# Fitting a minibinder to a proline-rich, acidic surface

A surface that mixes nonpolar rings with carboxylates poses a chemical problem: a binder must cover the rings without stripping water from charges that it leaves unpartnered. The target here, an effector-binding domain-containing protein from Actinomycetes, presents such a surface to a three-helix binder of 63 residues.

Target: MPSIVDRPAQRYVAERATLGIEEFPRIADRIPPLIGTLAGHGIAPAAAPFFRYRVLHPGMRFTVEAGVPLDAGFTPAAPAFLDEVPAGKYVLETYVGAPDGLAAATEAVLAWGAAEGLTWDRTDLAGSEEWGGRLEVLRTNPLEVPDPAQWVTDLLFRLAG

Starting binder: MIDFEKLLRSIEESRFIWSAEYAFKMVRVLYRRTDDPEDKKRLEELYDAAEEKLEEVYEEARR

Predicted complex (target, then binder):
């Protein structure tokens, strides 16, 4: 059952790509190297890594970030950069299972929000949707939990206002 | 329209457990969204490729 939560701002290091759905593994491949780079500087992630969807484009194309939360100061080398997930109210749904169920879980959360009369932090621009906070938080380390049916993903959608 | 060559390349180039599992996600999402039986057959073949890649990356991660 989705819920509404208050979240503080969260700083992070990320890489960003604009790609079609068939190319998504390319951005997913950036999370382990980002974590490894931080480890090389003696920095642990402040929280679970995530995908942040900045823009949904027509034709199942995305401007998406692979992000690792930080509390410490860190200056990344290009193409990595620093950014911040904004504070605010978010709809949260925790999905347990393999990633193939994430699309259906996302659709269900968005339908729930519409039925509840909620307004998303979303701007329509030239057929694209720009989101202020739309995240898939990867709470499970796959090396520690090899069965994807037991993976935990938080779905977060920032509300307007 | 599904770009099968690009999808297969993304599967084959996946290097980590997350990317390989997300390749499965993509194949399954596309399978559910297409009504074309020729495309469904092609996606079943790509499912096998994604499974093989997943086994490869798990084996590599355990070394």
């Amino acid at each position: 059952m989705p819920s509404i939560v208050d979240r503080p701002a969260q700083r992070y290091v990320a890489e960003r790509a604009t790609l079609g759905i068939e190319e998504f593994p390319r951005i997913a491949d950036r999370i382990p190297p980002l974590i490894g780079t931080l480890a090389g500087h003696g920095i642990a992630p402040a929280a679970a890594p995530f995908f942040r969807y900045r823009v949904l484009h027509p034709g199942m194309r995305f401007t998406v970030e692979a992000g690792v939360p930080l509390d410490a100061g860190f200056t990344p080398a290009a193409p990595a950069f620093l950014d911040e997930v904004p504070a605010g109210k978010y709809v949260l749904e925790t999905y347990v299972g393999a990633p193939d169920g994430l699309a259906a879980a996302t659709e269900a959360v968005l339908a729930w929000g519409a039925a509840e009369g909620l307004t998303w932090d979303r701007t329509d621009l030239a057929g694209s949707e720009e989101w202020g906070g739309r995240l898939e938080v990867l709470r499970t380390n796959p090396l520690e939990v090899p069965d994807p049916a037991q993976w935990v993903t938080d779905l977060l959608f920032r509300l307007a206002g | 329209m599904i770009d099968f060559e690009k999808l297969l390349r993304s599967i084959e180039e996946s290097r980590f457990i997350w990317s390989a599992e997300y390749a499965f996600k993509m194949v399954r999402v596309l399978y559910r969204r297409t009504d074309d039986p020729e495309d469904k057959k092609r996606l079943e073949e790509l499912y096998d490729a994604a499974e093989e890649k997943l086994e490869e990356v798990y084996e590599e991660a355990r070394r």

Every structure and outcome below is computed, and none has been measured. Each step edits the best binder so far, called the template, and is compared with it. Residues belong to the binder unless labelled as the target's.

## The first loop and its flanking helices

Step 1 applies p.Ser14Ala to a loop serine that grazes target Pro25 and Asp29. The design ranks better and becomes the template. Alanine only brushes target Asp29, while Asp3 now meets target Glu22 and Arg33 forms a salt bridge with target Glu107. Removing the hydroxyl may let the loop, and thus the whole binder, settle more favorably.

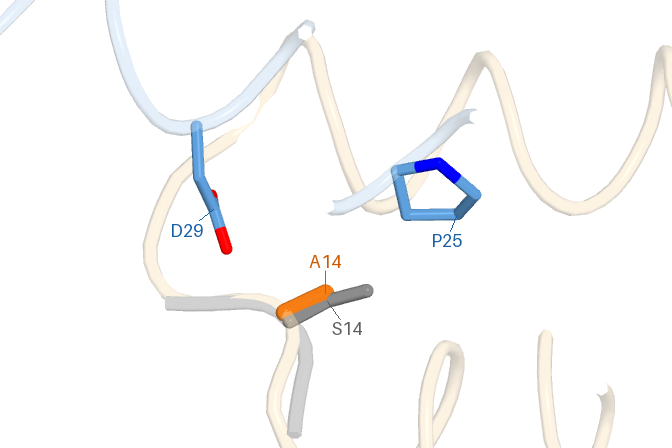
The p.Ser14Ala edit beside target Pro25 and Asp29, with the old side chain gray, the new one orange and target residues blue. Throughout, dashed lines are the polar contacts of just the one model drawn; some don't hold up in repeat predictions, and the text doesn't count them.

Step 2, p.Phe16Ile, replaces a loop ring lying against target Asp29, Pro32 and Pro33. The predicted loss is large, and the binder can no longer be placed reliably. Aromatic faces stack well on prolines, a fit that branched isoleucine probably cannot reproduce.

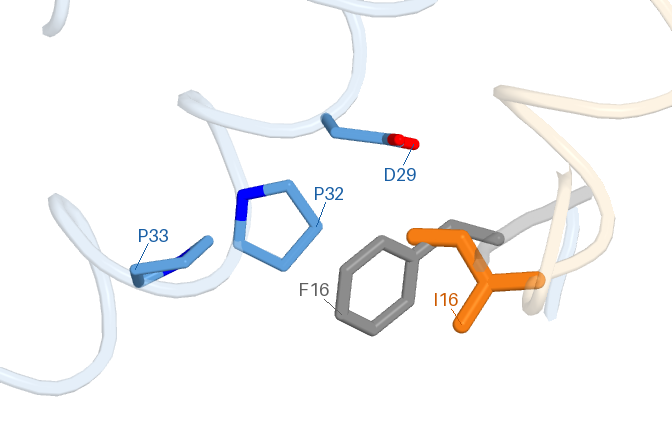
The p.Phe16Ile edit with target Asp29, Pro32 and Pro33.

Step 3 combines p.Ser10Asn, p.Phe16Tyr and p.Trp18Tyr. Besides the proline-facing Phe16, these alter Ser10, which hydrogen-bonds to the backbone of target Glu22, and second-helix Trp18, which spans target Ile31, Pro32, Pro49, Leu138, Pro142 and Trp151. The design ranks far worse. With no dependable arrangement to inspect, no one edit can be blamed.

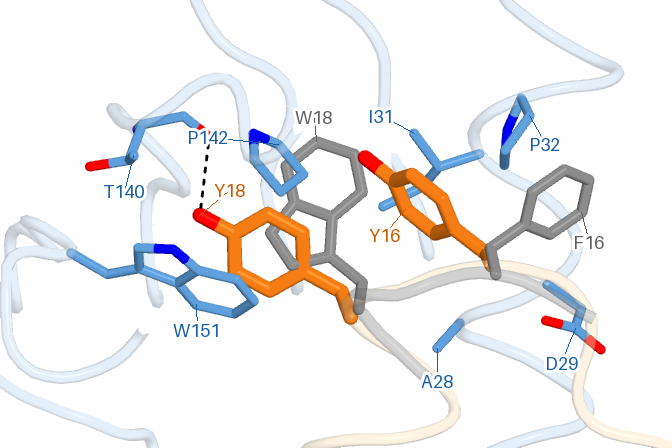
The p.Trp18Tyr and p.Phe16Tyr edits near target Pro32, Thr140, Pro142 and Trp151.

Step 4 pairs p.Ser10Asn, at the same first-helix serine, with p.Met26Arg, where the second helix rests on target Ile21 and Phe24. A large predicted loss follows, again without a trustworthy complex. Burying a charge against nonpolar residues could contribute, but the edits are not separated.

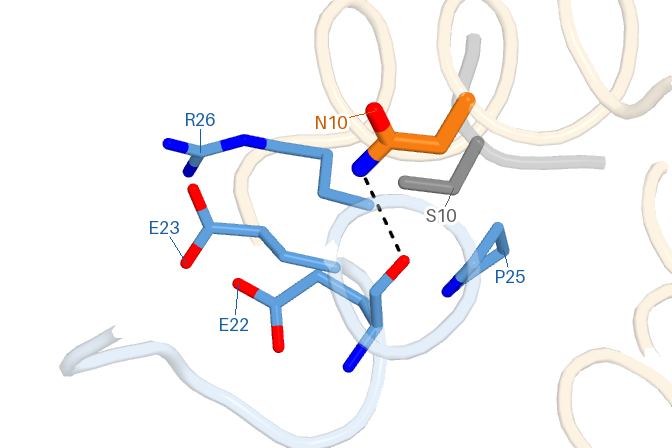
The p.Ser10Asn edit with target Glu22, Glu23, Pro25 and Arg26.

## The second helix and neighbouring contacts

Step 5 introduces p.Phe24Lys, p.Lys25Arg and p.Tyr58Phe. Phe24 skims target Asp100; Lys25 touches target Pro99 and Asp100 and forms a salt bridge with target Glu136; third-helix Tyr58 lies on target Pro146 and hydrogen-bonds to its backbone. The result is a large predicted gain and a new template.

Arg25 keeps the salt bridge, reaches target Leu102 and adds a backbone hydrogen bond with target Asp100, to which Tyr47 also bonds. Lys24 remains peripheral, and Phe58 retains the proline contact without the hydrogen bond. Tyr22 loses its bond to target Glu136, and Glu21 sits near the like-charged target Asp100. Added positive charge and arginine's broad guanidinium plausibly suit this acidic patch, though the credit is shared.

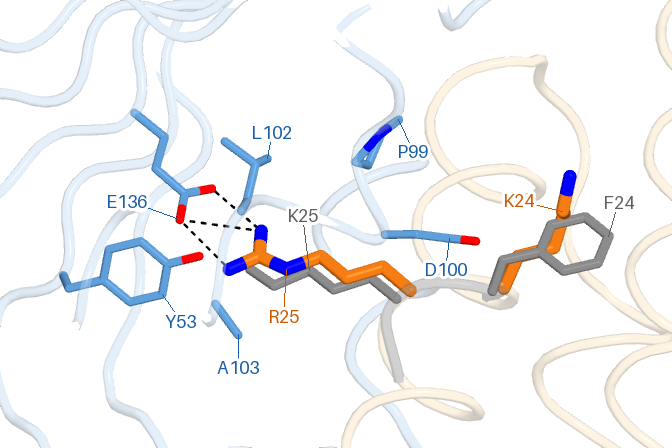
The p.Lys25Arg and p.Phe24Lys edits near target Asp100, Leu102 and Glu136.

Step 6 makes p.Lys24Phe, p.Met26Ala and p.Phe58Tyr, at residues facing target Asp100, target Ile21 and Phe24, and target Pro146, respectively. It ranks worse. Tyr58 recovers its hydrogen bond, but Ala26 no longer reaches target Phe24. Lost nonpolar coverage is one likely cost, and the lost charge at position 24 may be another.

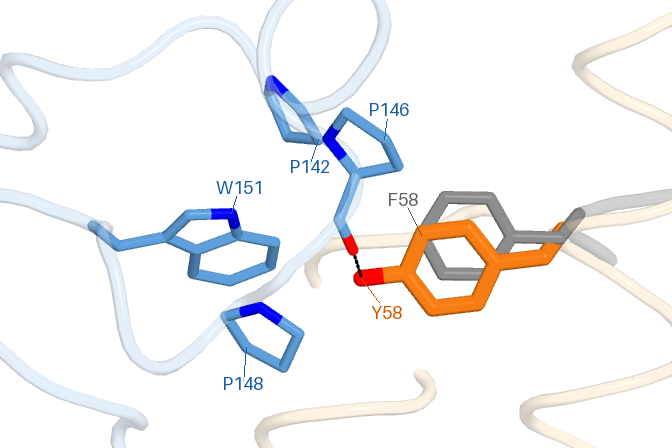
The p.Phe58Tyr edit with target Pro142, Pro146, Pro148 and Trp151.

In step 7, p.Ile2Val, p.Arg15Ala and p.Trp18Phe change a terminal residue grazing target Glu22, a loop residue whose backbone bonds to target Asp29, and the broadly engaged tryptophan. The outcome is a predicted loss. Val2 and Ala15 preserve the old contacts, while Phe18 keeps only target Leu138, Pro142 and Trp151. The smaller ring may give up surface with no polar bond of its own in return, although the other edits could matter.

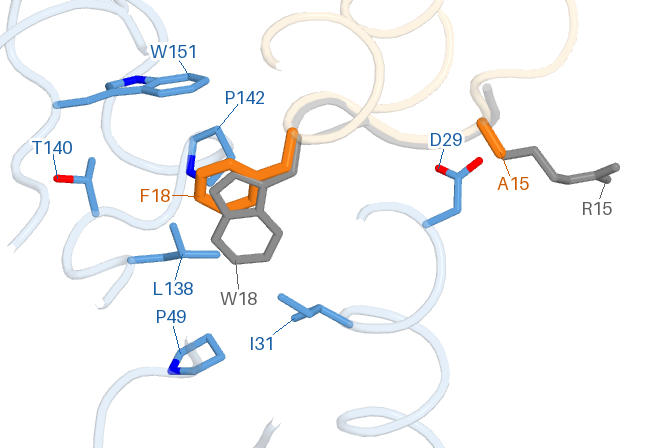
The p.Trp18Phe and p.Arg15Ala edits near target Asp29, Leu138, Pro142 and Trp151.

Step 8 tests p.Arg15Lys alone, at that backbone contact with target Asp29. The ranking is essentially unchanged, and the template stays. Lysine keeps the bond and leans against the aspartate, suggesting that either long cation serves.

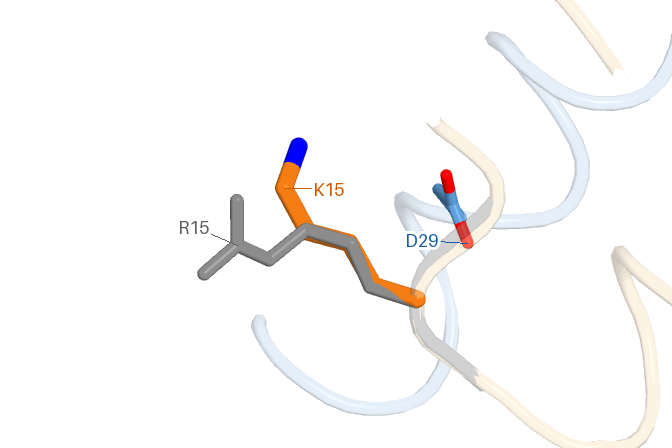
The p.Arg15Lys edit beside target Asp29.

Step 9 brings together p.Ser10Lys, p.Arg25Ile and p.Arg28Lys. The old residues bond to the backbone of target Glu22 and form salt bridges with target Glu136 and Asp100, respectively. The design ranks far worse, its placement uncertain. Isoleucine cannot pair with a carboxylate, making position 25 a reasonable suspect among the three.

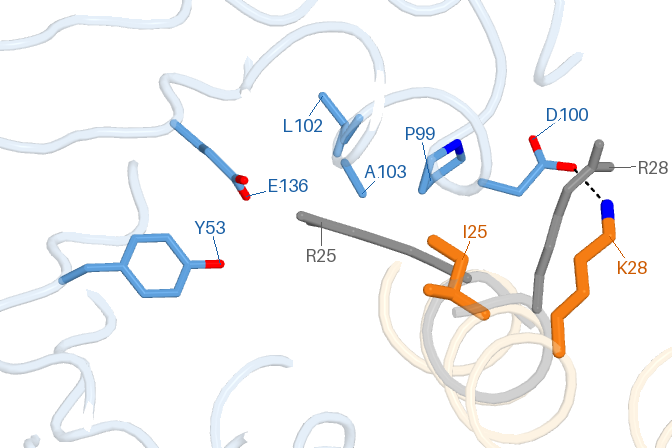
The p.Arg25Ile and p.Arg28Lys edits near target Pro99, Asp100 and Glu136.

Step 10 applies p.Glu21Leu and p.Lys24Phe. Both old residues lie near target Asp100, and Glu21 also touches target Pro99, Pro148 and Trp151. A large predicted loss results, with no convincing docked structure. Although leucine removes a like charge, two nonpolar replacements may leave the aspartate poorly solvated.

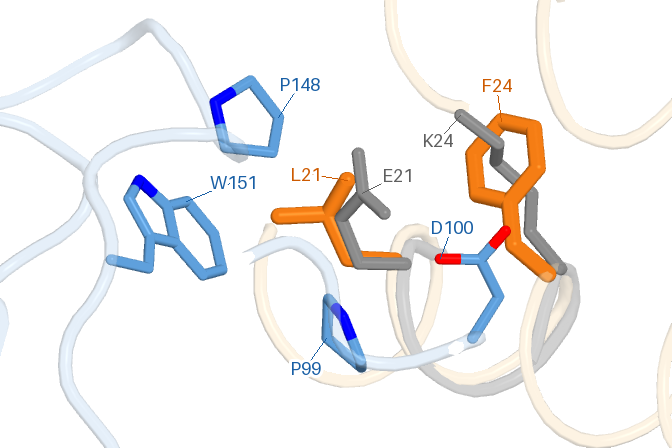
The p.Glu21Leu and p.Lys24Phe edits with target Pro99, Asp100, Pro148 and Trp151.

## The first helix and the acidic rim

Step 11, p.Leu7Ile, alters a first-helix residue resting on target Glu22. It ranks worse. Isoleucine scarcely reaches the glutamate and Asp3 loses its hold there, although Lys6 gains a salt bridge to it. Met26 also slips off target Phe24. Branching close to the backbone may shift how the helix sits.

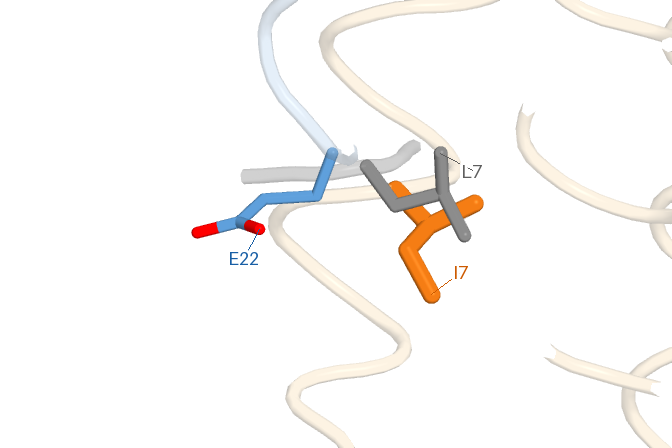
The p.Leu7Ile edit beside target Glu22.

Step 12 couples p.Arg15Trp, at the backbone bond to target Asp29, with p.Arg62Leu, at a third-helix residue with no lasting target contact. The predicted loss is large. Trp15 keeps the bond, Leu62 remains uninvolved, and Asp3 leaves target Glu22. These contacts explain little, but removing two positive charges may be unfavorable opposite an acidic surface.

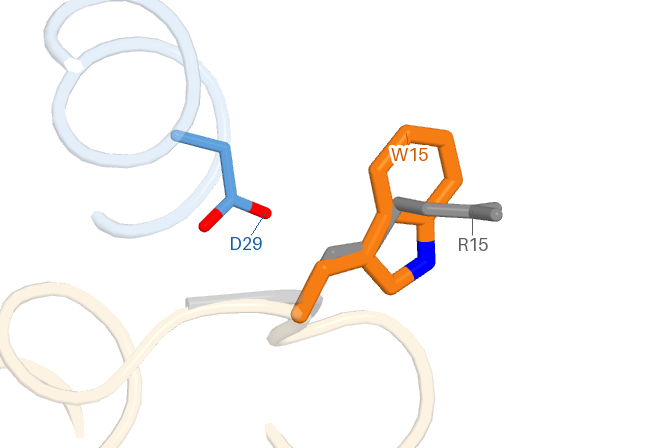
The p.Arg15Trp edit beside target Asp29.

Step 13 makes p.Ser19Gln and p.Arg32Gln in the second helix. Ser19 nestles against target Pro25, Ala28 and Asp29, hydrogen-bonding to the last, while Arg32 just reaches target Ala104. This design ranks far worse. Gln19 keeps the bond but loses target Ala28, Gln32 disengages, and the backbones of Arg15 and Phe16 release target Asp29. The longer side chain at 19 probably pushes the loop away, though it is not tested alone.

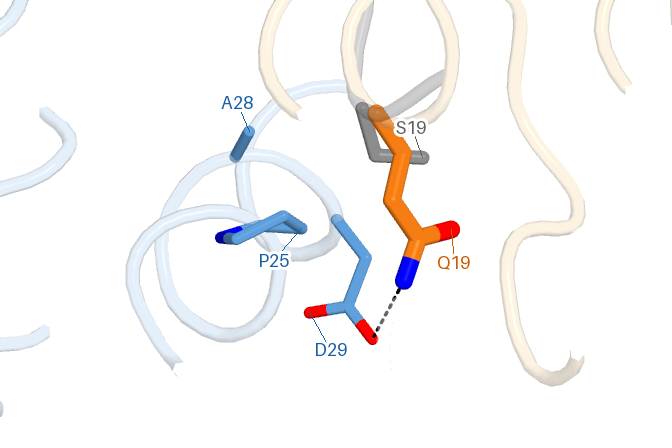
The p.Ser19Gln edit with target Pro25, Ala28 and Asp29.

Step 14, p.Met1Ala, shortens a terminal residue in glancing contact with target Glu22. The ranking holds about level, and the template is retained. Alanine makes the same faint contact, so this side chain seems to contribute little.

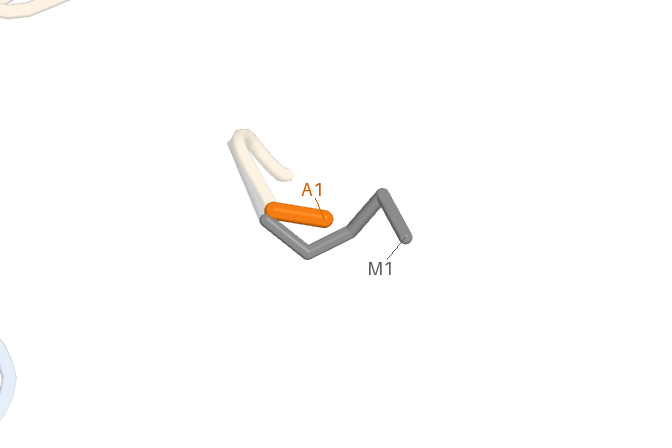
The p.Met1Ala edit, with no target residue close enough to draw.

Step 15 joins p.Arg15Ile and p.Phe16Asn, where the loop bonds to target Asp29 and covers target Pro32 and Pro33. It brings a large predicted loss. Ile15 keeps its backbone bond and Asn16 bonds to the aspartate's backbone, but target Pro33 is uncovered. A hydrogen bond seems a poor substitute for the ring, and the missing charge at 15 may add to the cost.

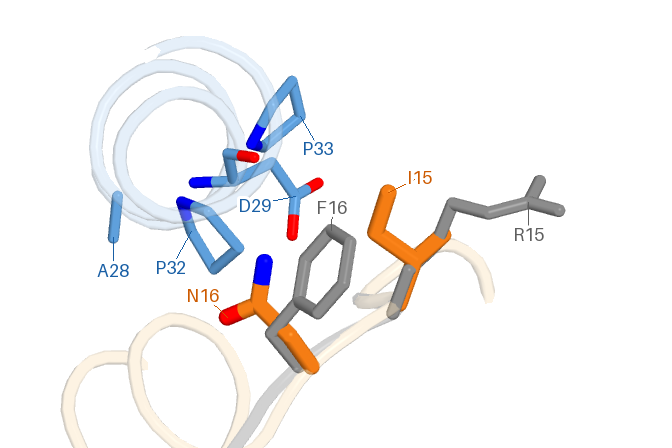
The p.Phe16Asn and p.Arg15Ile edits with target Ala28, Asp29, Pro32 and Pro33.

In step 16, p.Lys6Tyr replaces a first-helix lysine touching target Glu23. The design ranks far worse. Tyrosine hydrogen-bonds to that glutamate, but Asp3 loses its contacts with target Glu22, hinting that the bulky ring displaces the binder's amino terminus.

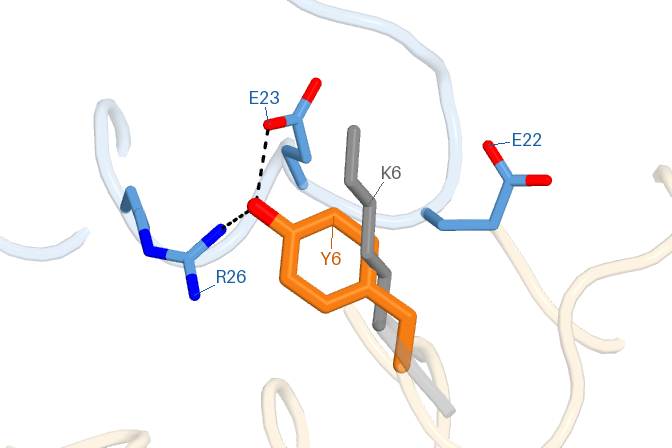
The p.Lys6Tyr edit with target Glu22, Glu23 and Arg26.

## The nonpolar patches and their polar borders

Step 17 combines p.Lys6Leu, opposite target Glu23, with p.Trp18Tyr, in the hollow lined by target Ile31, Pro32, Pro49, Leu138, Pro142 and Trp151. A predicted gain makes this the template. Leu6 touches both target Glu22 and Glu23. Tyr18 keeps the same partners as phenylalanine does but adds a hydrogen bond to the backbone of target Thr140, and Tyr22 regains target Glu136. The hydroxyl may compensate for the smaller ring, and leucine may fit the rim without crowding it; neither effect is isolated.

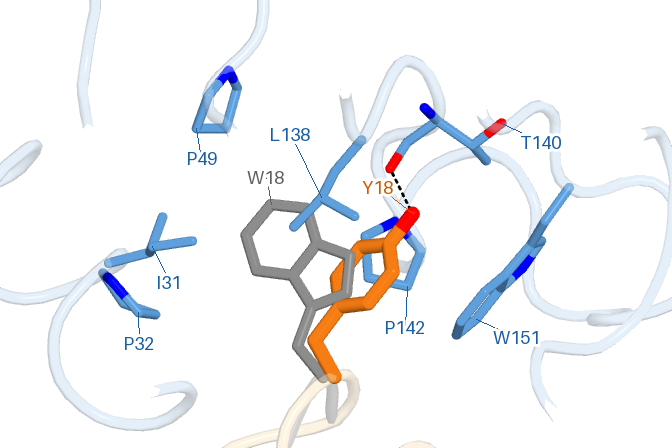
The p.Trp18Tyr edit near target Leu138, Thr140, Pro142 and Trp151.

Step 18 tests p.Met26Arg alone, against target Ile21 and Phe24. It ranks worse. Arginine keeps both contacts and hydrogen-bonds to target Tyr53, but that bond probably does not repay the cost of partly burying a charge.

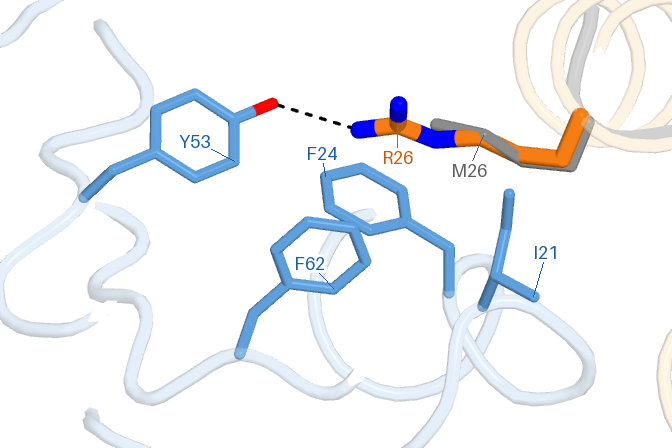
The p.Met26Arg edit with target Ile21, Phe24, Tyr53 and Phe62.

Step 19 applies p.Ser10Asn, p.Phe16Tyr and p.Glu21Gln, at residues facing target Glu22, target Pro32 and Pro33, and target Asp100, respectively. No clear change is predicted, so the template stands. Asn10 trades its bond to target Glu22 for one to target Arg26, Tyr16 preserves the proline contacts, and Gln21 turns a like-charge encounter into a hydrogen bond. Gains and losses may cancel. Asn10, Tyr16 and Tyr18 are tolerated together here, unlike in step 3, so their effect evidently depends on the surrounding sequence.

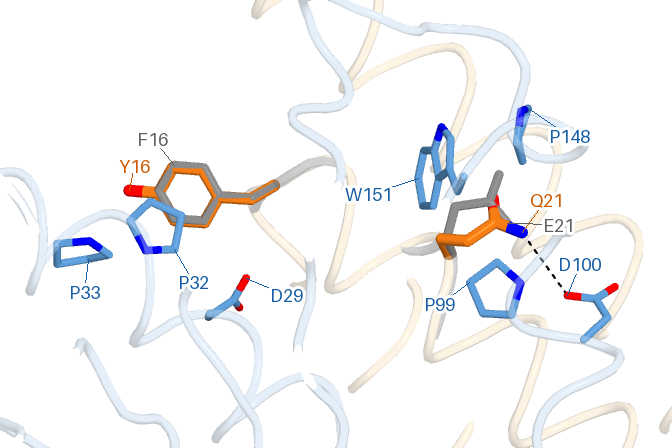
The p.Glu21Gln and p.Phe16Tyr edits near target Pro32, Pro33, Pro99 and Asp100.

## The interface as a whole

The best design comes from step 17 and carries p.Lys6Leu, p.Ser14Ala, p.Trp18Tyr, p.Phe24Lys, p.Lys25Arg and p.Tyr58Phe. It ranks far better than the start, with a confidently predicted interface.

Final binder: MIDFELLLRSIEEARFIYSAEYAKRMVRVLYRRTDDPEDKKRLEELYDAAEEKLEEVFEEARR

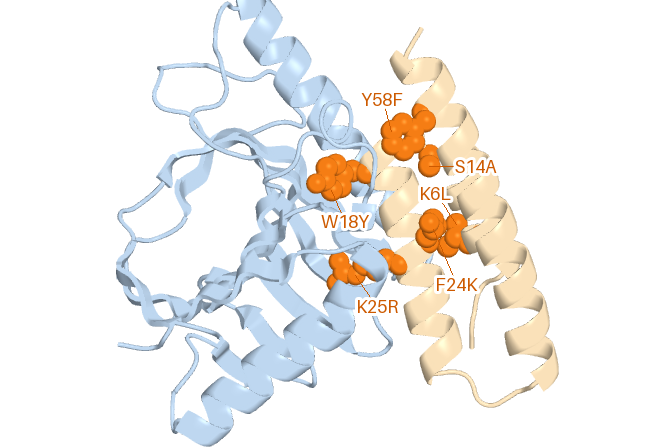
The final complex, with the target pale blue, the binder pale orange and side chains that differ from the start as orange spheres.

The predictions favor an aromatic ring at position 16 over target Pro32 and Pro33, tyrosine at 18 reaching target Thr140, and methionine at 26 against target Ile21 and Phe24. Ile17 and Tyr22, never edited, also contribute to this nonpolar core, and Phe58 covers target Pro146. Around target Asp100 and Glu136, the favored arrangement has arginines at 25 and 28, lysine at 24 and a polar residue at 21. Along the rim, it has leucines at 6 and 7, small residues at 14 and 19, and a long cation at 15.

The predictions disfavor a ring at 6, isoleucine at 7 or 16, and arginine at 26. Less certainly, because these edits come in groups, they discourage enlarging 19 or placing nonpolar residues at 15, 21, 24 and 25. An added hydrogen bond is expected to help only if the surrounding fit survives.